The target is a CopG family transcriptional regulator from Cytophagales.

Target sequence: MNDRKSLSISLGTHRQLEKLSDQLGLSHKDLVAIMLQFFAVTKLDPRYPKADAPDIVLKKLTDKVDSLDKRFIGFIREQEKEILKPMRADVQALRQAVESGLGGGVTPQQLEEQLTSVVEAVQTLVRLSFRTALVDNALRSEYKQQADQLIAQQNGL

Starting binder sequence: DLSIAEKLESIFDQYEDILDEIDADDDSLKKLKKFAKDVVSLAKKFLKSLKKLVTGVEKNKTDDIKDALDDLEDAIDQMEELFDDFRDA

Structure prediction before any mutation:
Amino acid sequence: MNDRKSLSISLGTHRQLEKLSDQLGLSHKDLVAIMLQFFAVTKLDPRYPKADAPDIVLKKLTDKVDSLDKRFIGFIREQEKEILKPMRADVQALRQAVESGLGGGVTPQQLEEQLTSVVEAVQTLVRLSFRTALVDNALRSEYKQQADQLIAQQNGL
Amino acid sequence: DLSIAEKLESIFDQYEDILDEIDADDDSLKKLKKFAKDVVSLAKKFLKSLKKLVTGVEKNKTDDIKDALDDLEDAIDQMEELFDDFRDA
């Protein structure tokens, strides 16, 4: 019983098949069978090679994590100007008021206002830093899991 | 209000515990975790110095007031250095 079929391909296609077969250490028959299985399993359409390969997806995820880190650093730096500078001004005002108090007195209202402002600034700094670390941790764990899944799929070929 | 500062210190202790649970194996997350823990630690130091200031004013203890003001400015200096180091790292 003859269960073989022949396939006619151009010389250029045959050279490409031969080159890839040599690189992978496979016979032409085995390479063709493996390529067909690959497209059947992954459901990738070979007419559209712009579909992201696993290593391209990994790079995109890595670039996205790096971009988020730079955005977080920039966001925290903006809060430095909005929080730390007024906080230092409040402490300096407290020192000047106490030093004047050696000659003129600190009013209870001045002390209460400065303390309230400073406590709010501290609270905001801690909340922003804490939330940023938690969000970054959650995002990195999700991206790491996706990358590990893609690598496992690639290795299972 | 000193009771608010005490409540915040307790909340900040819980934040430190949660941050310690972050298993950071990426260099960027390690840096951010350390930054967040250092901010919380300095914030607790700052709140302790505020309580010392208020108590010193209430008891009219000039040396305690001066020490508390020095501690507050030192904590702000360390906070600014921490932000500068994080930005440059």

All structures and outcomes described here are computed predictions, and none has been measured experimentally.

What happens if we begin with A36L, in the binder's second helix?

Result: predicted binding is improved. The alanine only grazes the target's S129 and A133, whereas leucine rests against both and also reaches F130. The longer nonpolar side chain probably fills space that a methyl group leaves empty. This becomes the working design.

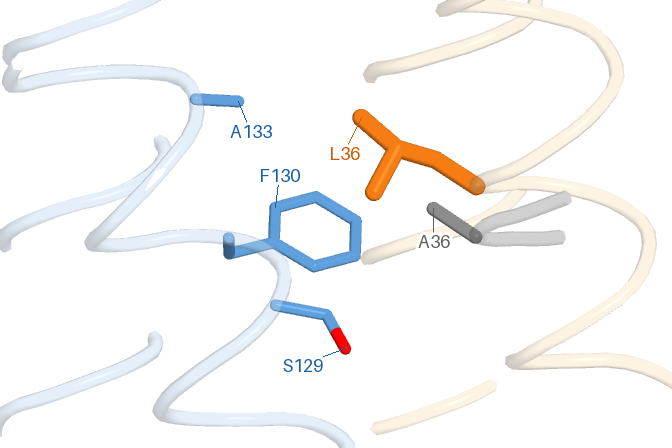
A36L beside target S129, F130 and A133, with the old side chain gray, the new one orange and the target's residues blue. Each close-up shows one of several predicted models, with close polar atoms joined by dashes; only those that persist from model to model count as bonds in the text.

Further along that helix, what does L53E do?

Result: the modelled interaction gets much weaker, and we keep leucine. L53 makes only light contact with the target's L94 and L115, and the glutamate variant cannot be placed reliably, so there are no new contacts to read. A charge among these leucines may be costly because it gives up water without finding a partner.

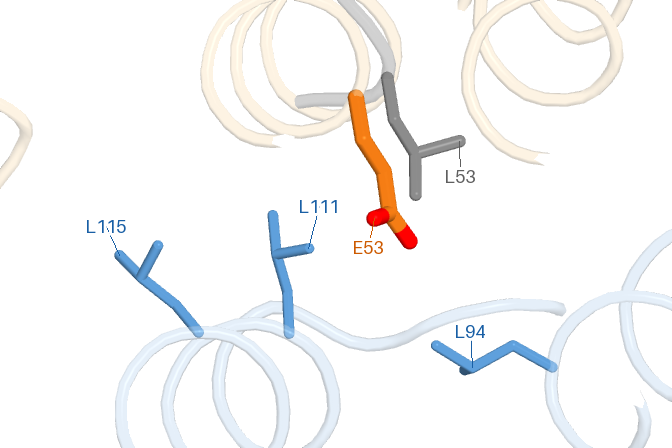
L53E with target L94, L111 and L115.

Suppose we restore the alanine and change the third helix too, with L36A/D84R?

Result: predicted binding is essentially unchanged, so the working design stays. Position 36 loses its contact with target F130. The binder's D84 sits near the target's similarly charged E80, and arginine removes that pairing without forming a lasting contact. Relief of repulsion may offset the lost packing, though this step cannot separate the effects.

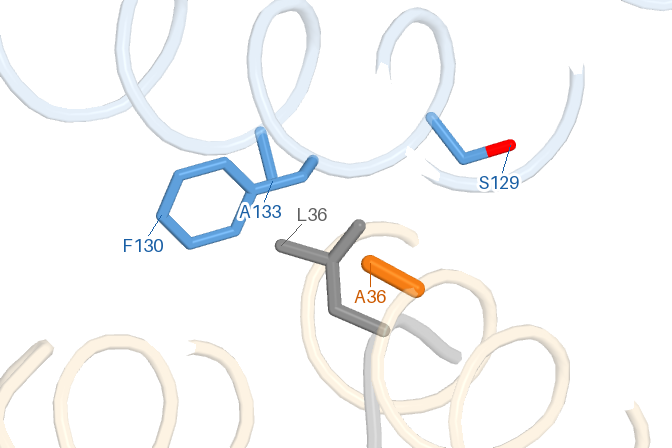
L36A with target S129, F130 and A133.

How does the binder respond to L50M/E80H, in its second and third helices?

Result: predicted binding is reduced, and neither substitution is kept. Methionine 50 stays on target L115 but trades V118 for V119. Histidine 80 still touches target L84 but lacks the glutamate's salt bridge to R88. Either change could be responsible.

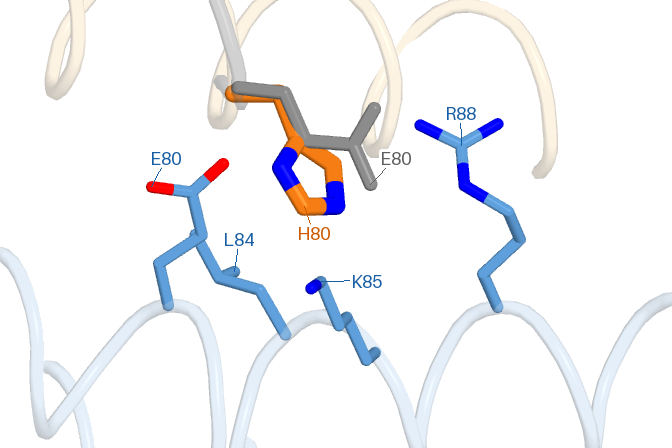
Binder E80H with target E80, L84, K85 and R88.

What about K7E/Y15F/A43T/F83V, spread over all three helices?

Result: a large reduction in predicted binding, and the set is dropped. In the working design, K7 lies against target L157, and Y15 against V126, F130 and L150, with a hydrogen bond to Q154. The binder's A43 skims target V122 and V126, while F83 meets target I76, Q79, E80 and L125. The variant has no dependable modelled arrangement, so we cannot trace the loss to one substitution.

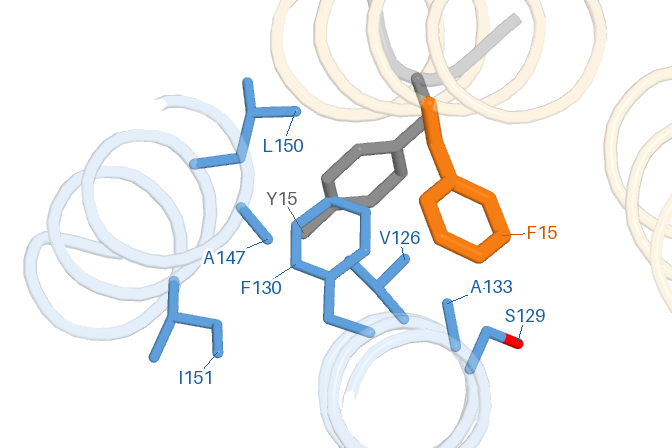
Y15F with nearby target residues, including V126, F130 and L150.

Where does I22L/D26N/L36F/L53E, in the first loop and second helix, take us?

Result: to a far weaker modelled interaction, which we leave behind. Leucine 22 keeps target Y143 and exchanges L139 for L134 and R140. Asparagine 26 brushes target V65, phenylalanine 36 shifts from A133 to V126, and glutamate 53 lies against L111. Since L53E is very damaging alone, it is the leading suspect, although the others may contribute.

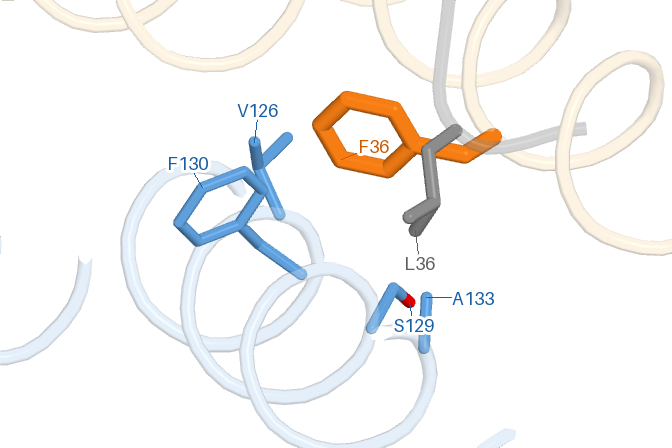
L36F with target V126, S129, F130 and A133.

What comes of I76W, in the binder's third helix?

Result: predicted binding is reduced, so isoleucine stays. It fits against the target's M87, R88 and V91. Tryptophan adds a hydrogen bond to the backbone of target L84 but loses V91, while the binder's F46 loses V91 and V118, and its L50 loses L115. The bulky ring seems to disturb neighboring packing by more than its hydrogen bond repays.

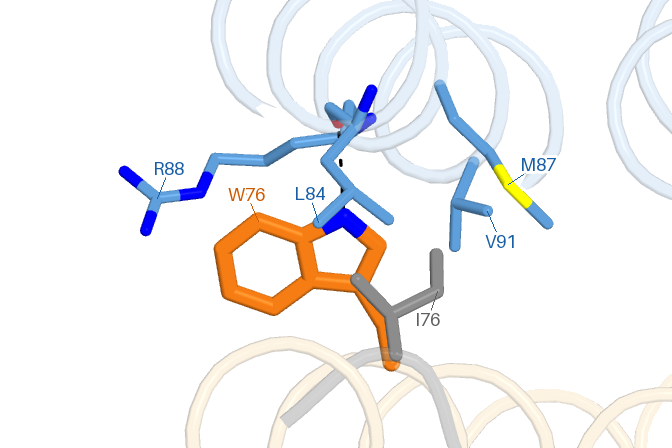
Binder I76W with target L84, M87, R88 and V91.

How does Y15M/F83V, in the first and third helices, compare?

Result: the modelled interaction gets much weaker, and the pair is discarded. Methionine 15 preserves the contacts with target V126, F130 and L150, but not the hydrogen bond to Q154. Valine 83 keeps target E80 and picks up R77, while losing I76, Q79 and L125. F83V has now appeared in two heavy losses, which casts suspicion on it, but always alongside a change at 15.

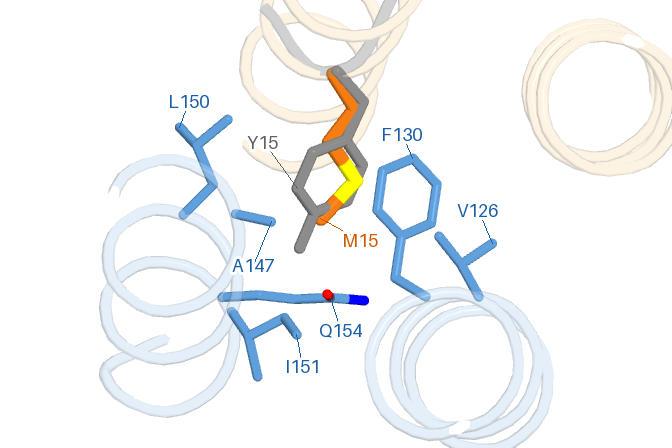
Y15M with nearby target residues, including V126, F130, L150 and Q154.

What is the effect of L47V, in the second helix?

Result: predicted binding is reduced, and leucine is retained. It sits against the target's V122, which the shorter valine hardly reaches. Both side chains are nonpolar, so the likely issue is reach, perhaps together with valine's lower preference for helices.

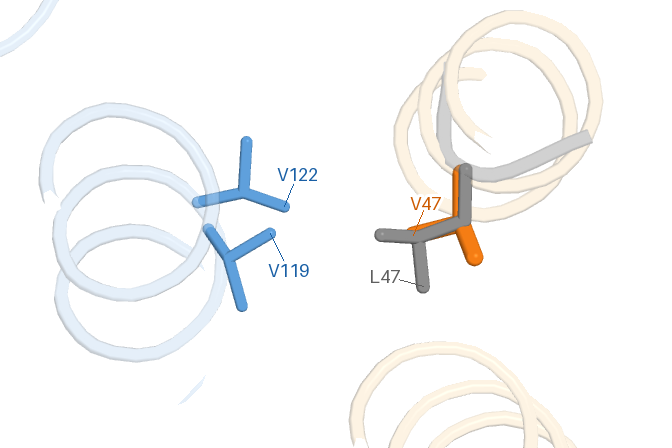
L47V with target V119 and V122.

And E21N/K66E, in the first and third helices?

Result: no real change in predicted binding, so we continue without them. Asparagine 21, like glutamate, lies against target Y143 and hydrogen bonds to it through the binder's backbone, which any side chain could allow. Neither lysine nor glutamate at 66 engages the target consistently.

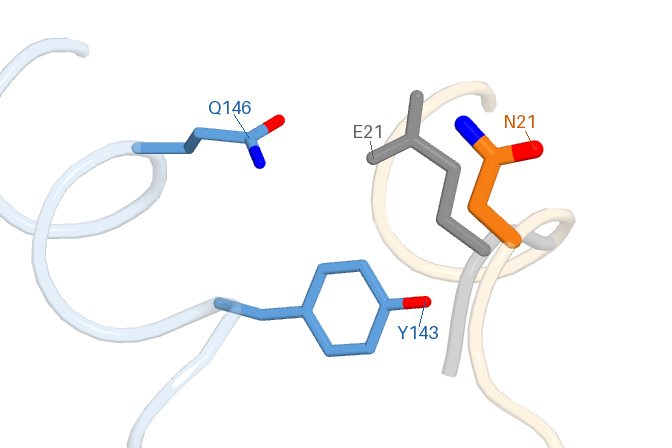
E21N with target Y143 and Q146.

Near the binder's C-terminus, what follows from R87I?

Result: the modelled interaction gets weaker, and arginine stays. Isoleucine keeps the contacts with target I73, I76 and R77, and removes a positive charge from beside R77. However, it cannot form the salt bridge to target E80, which appears to be the greater consideration.

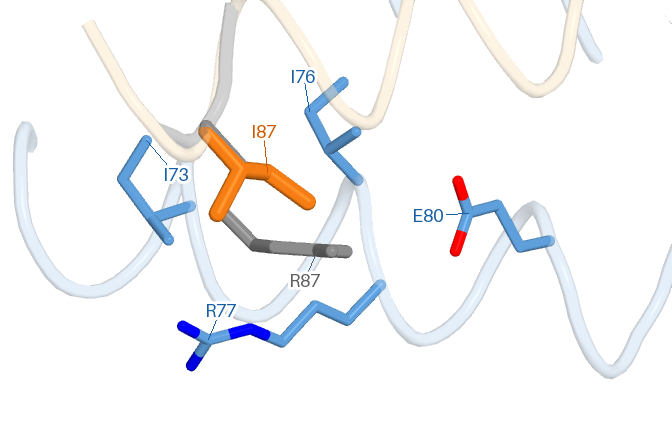
R87I with target I73, I76, R77 and E80.

What if the substitution there is R87K?

Result: predicted binding is about the same, and the working design keeps arginine. Lysine no longer touches target R77, but retains I73, I76 and the salt bridge to E80. Together with the previous step, this suggests that the positive charge matters more than which residue supplies it.

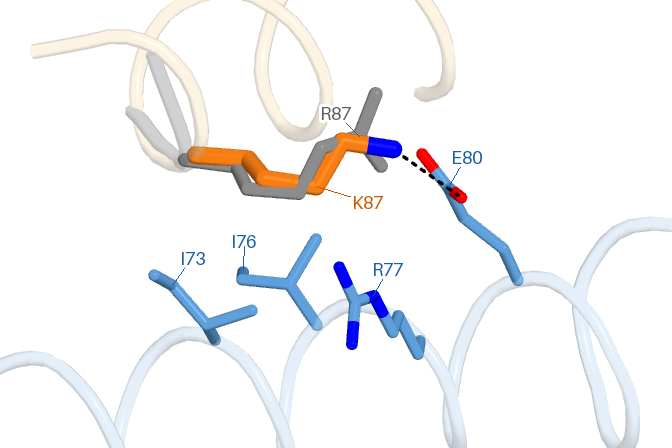
R87K with target I73, I76, R77 and E80.

What does the third helix make of E80F/F83N?

Result: the modelled interaction gets stronger, and both enter the working design. Phenylalanine 80 gives up the salt bridge to target R88 and instead lies against the target's E80, L84 and R88. Asparagine 83 loses target L125 but keeps I76 and hydrogen bonds to Q79 and E80. Plausibly, the new ring covers nonpolar surface while the amide satisfies polar neighbors. Credit belongs to the pair, which shows that neither the old salt bridge nor a ring at 83 is indispensable.

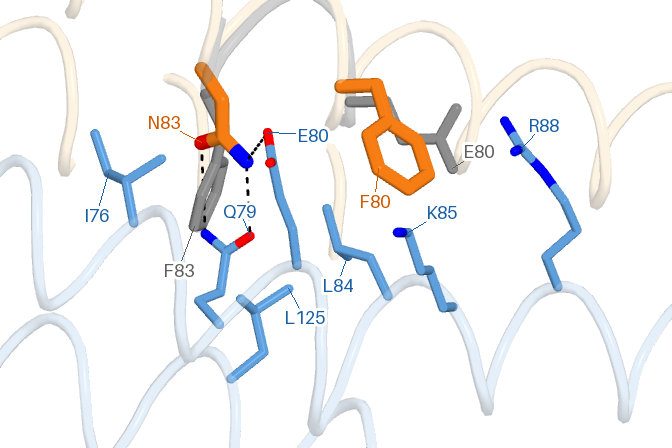
Binder E80F/F83N with nearby target residues, including Q79, E80, L84 and R88.

From this design, how does E21D/L36F/A43N/D77E fare?

Result: predicted binding is reduced, and none is adopted. Aspartate 21 in the first helix keeps target Y143, and glutamate 77 in the third keeps the salt bridge to R88. In the second, phenylalanine 36 trades target F130 for F72, and asparagine 43 presses a polar amide against V122 and V126. The binder's V39 and M79 also lose target L125. Crowding from positions 36 and 43 is a possible cause, though neither is isolated.

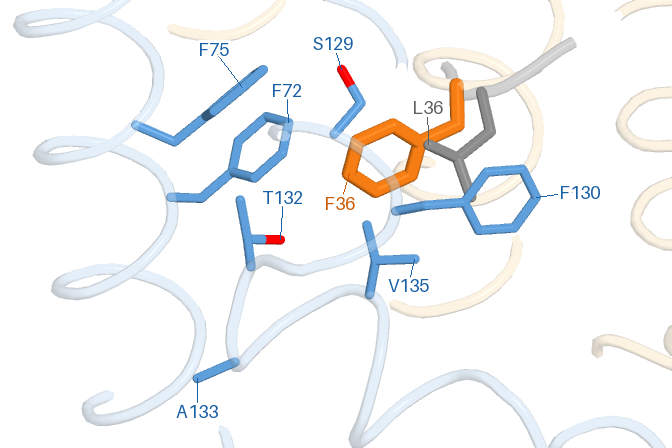
L36F with nearby target residues, including F72, S129 and F130.

What do we get from L69F, in the third helix?

Result: the modelled interaction holds roughly steady, and leucine remains. Phenylalanine keeps target L94 and R95 and adds V98, but the binder's I65 loses V98. The ring seems to take over its neighbor's contact with little net gain.

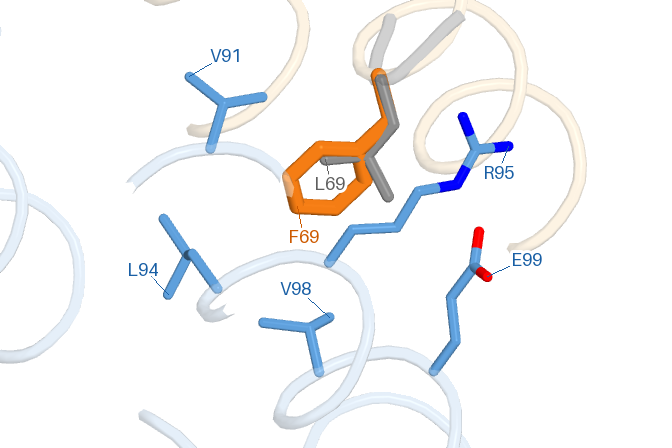
L69F with nearby target residues, including L94, R95 and V98.

Back in the first helix, what does Y15L bring?

Result: predicted binding is effectively unchanged, so tyrosine stays. Leucine loses target V126 and the hydrogen bond to Q154, keeps F130 and L150, and adds A147. Apparently neither the ring nor its hydroxyl is essential here, which adds to the suspicion on F83V in the earlier combinations.

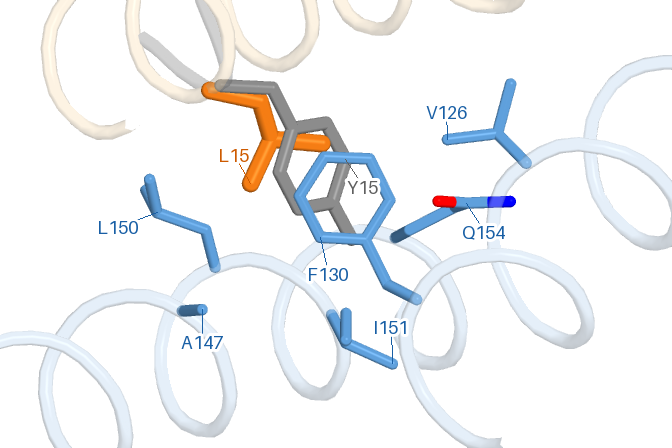
Y15L with nearby target residues, including F130, A147, L150 and Q154.

What happens with L8K/S28N/V39I/L72M, across the three helices?

Result: predicted binding is improved, and all four are carried forward. Lysine 8 leaves target L157, reaches V119 and adds a hydrogen bond to Q123. Serine 28 has no lasting partner, whereas asparagine lies against target R140 and hydrogen bonds to it. Isoleucine 39 and methionine 72 maintain the contacts with target L125 and V91, respectively. The new hydrogen bonds are an attractive explanation, but no substitution is tested alone.

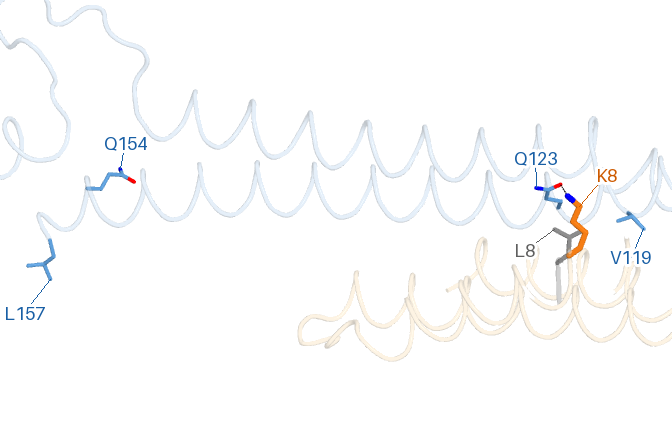
L8K with target V119, Q123, Q154 and L157.

How does N28L/F46Y, in the second helix, play out?

Result: the modelled interaction gets weaker, and the pair is set aside. Leucine 28 gives up the hydrogen bond to target R140 and settles against V65 and L68. Tyrosine 46 keeps target M87, V91, V118 and V122, but brings a hydroxyl into these nonpolar surroundings. Either the lost bond or the poorly matched hydroxyl could explain the decline.

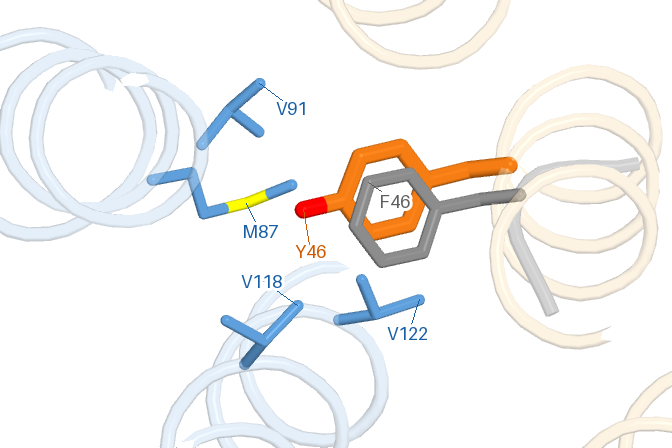
F46Y with target M87, V91, V118 and V122.

The best design overall combines A36L, E80F/F83N and L8K/S28N/V39I/L72M. Its predicted binding is much improved over the start, and its interface is modelled with confidence.

Final binder sequence: DLSIAEKKESIFDQYEDILDEIDADDDNLKKLKKFLKDIVSLAKKFLKSLKKLVTGVEKNKTDDIKDALDDMEDAIDQMFELNDDFRDA

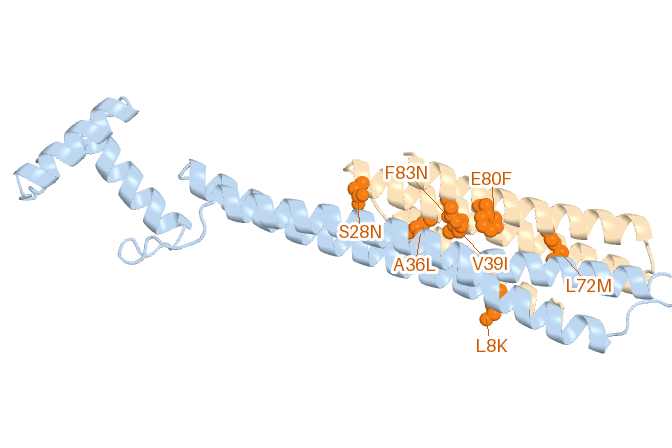
The whole final complex, with the target pale blue, the binder pale orange and side chains that differ from the start as orange spheres.

So what does this target want? The predictions favor well-fitted nonpolar side chains along its helices: binder L36 against target S129, F130 and A133, F46 among M87, V91, V118 and V122, and I76 against M87 and R88. Binder position 15 accepts tyrosine or leucine beside target F130, and 69 accepts leucine or phenylalanine beside L94.

Around that core, they favor a positive charge at binder 87 for target E80, and the pairing of binder F80 with N83. Binder K8 and N28 supply hydrogen bonds to target Q123 and R140, though their support comes from a combined step. Acidic residues at binder 70, 73 and 77 pair with target R95 and R88, but are never tested by removing the charge.

The predictions argue against glutamate at binder 53, tryptophan at 76, valine at 47 and isoleucine at 87. Valine at 83 and phenylalanine at 36 also deserve caution, although both fare poorly only in combination with other substitutions.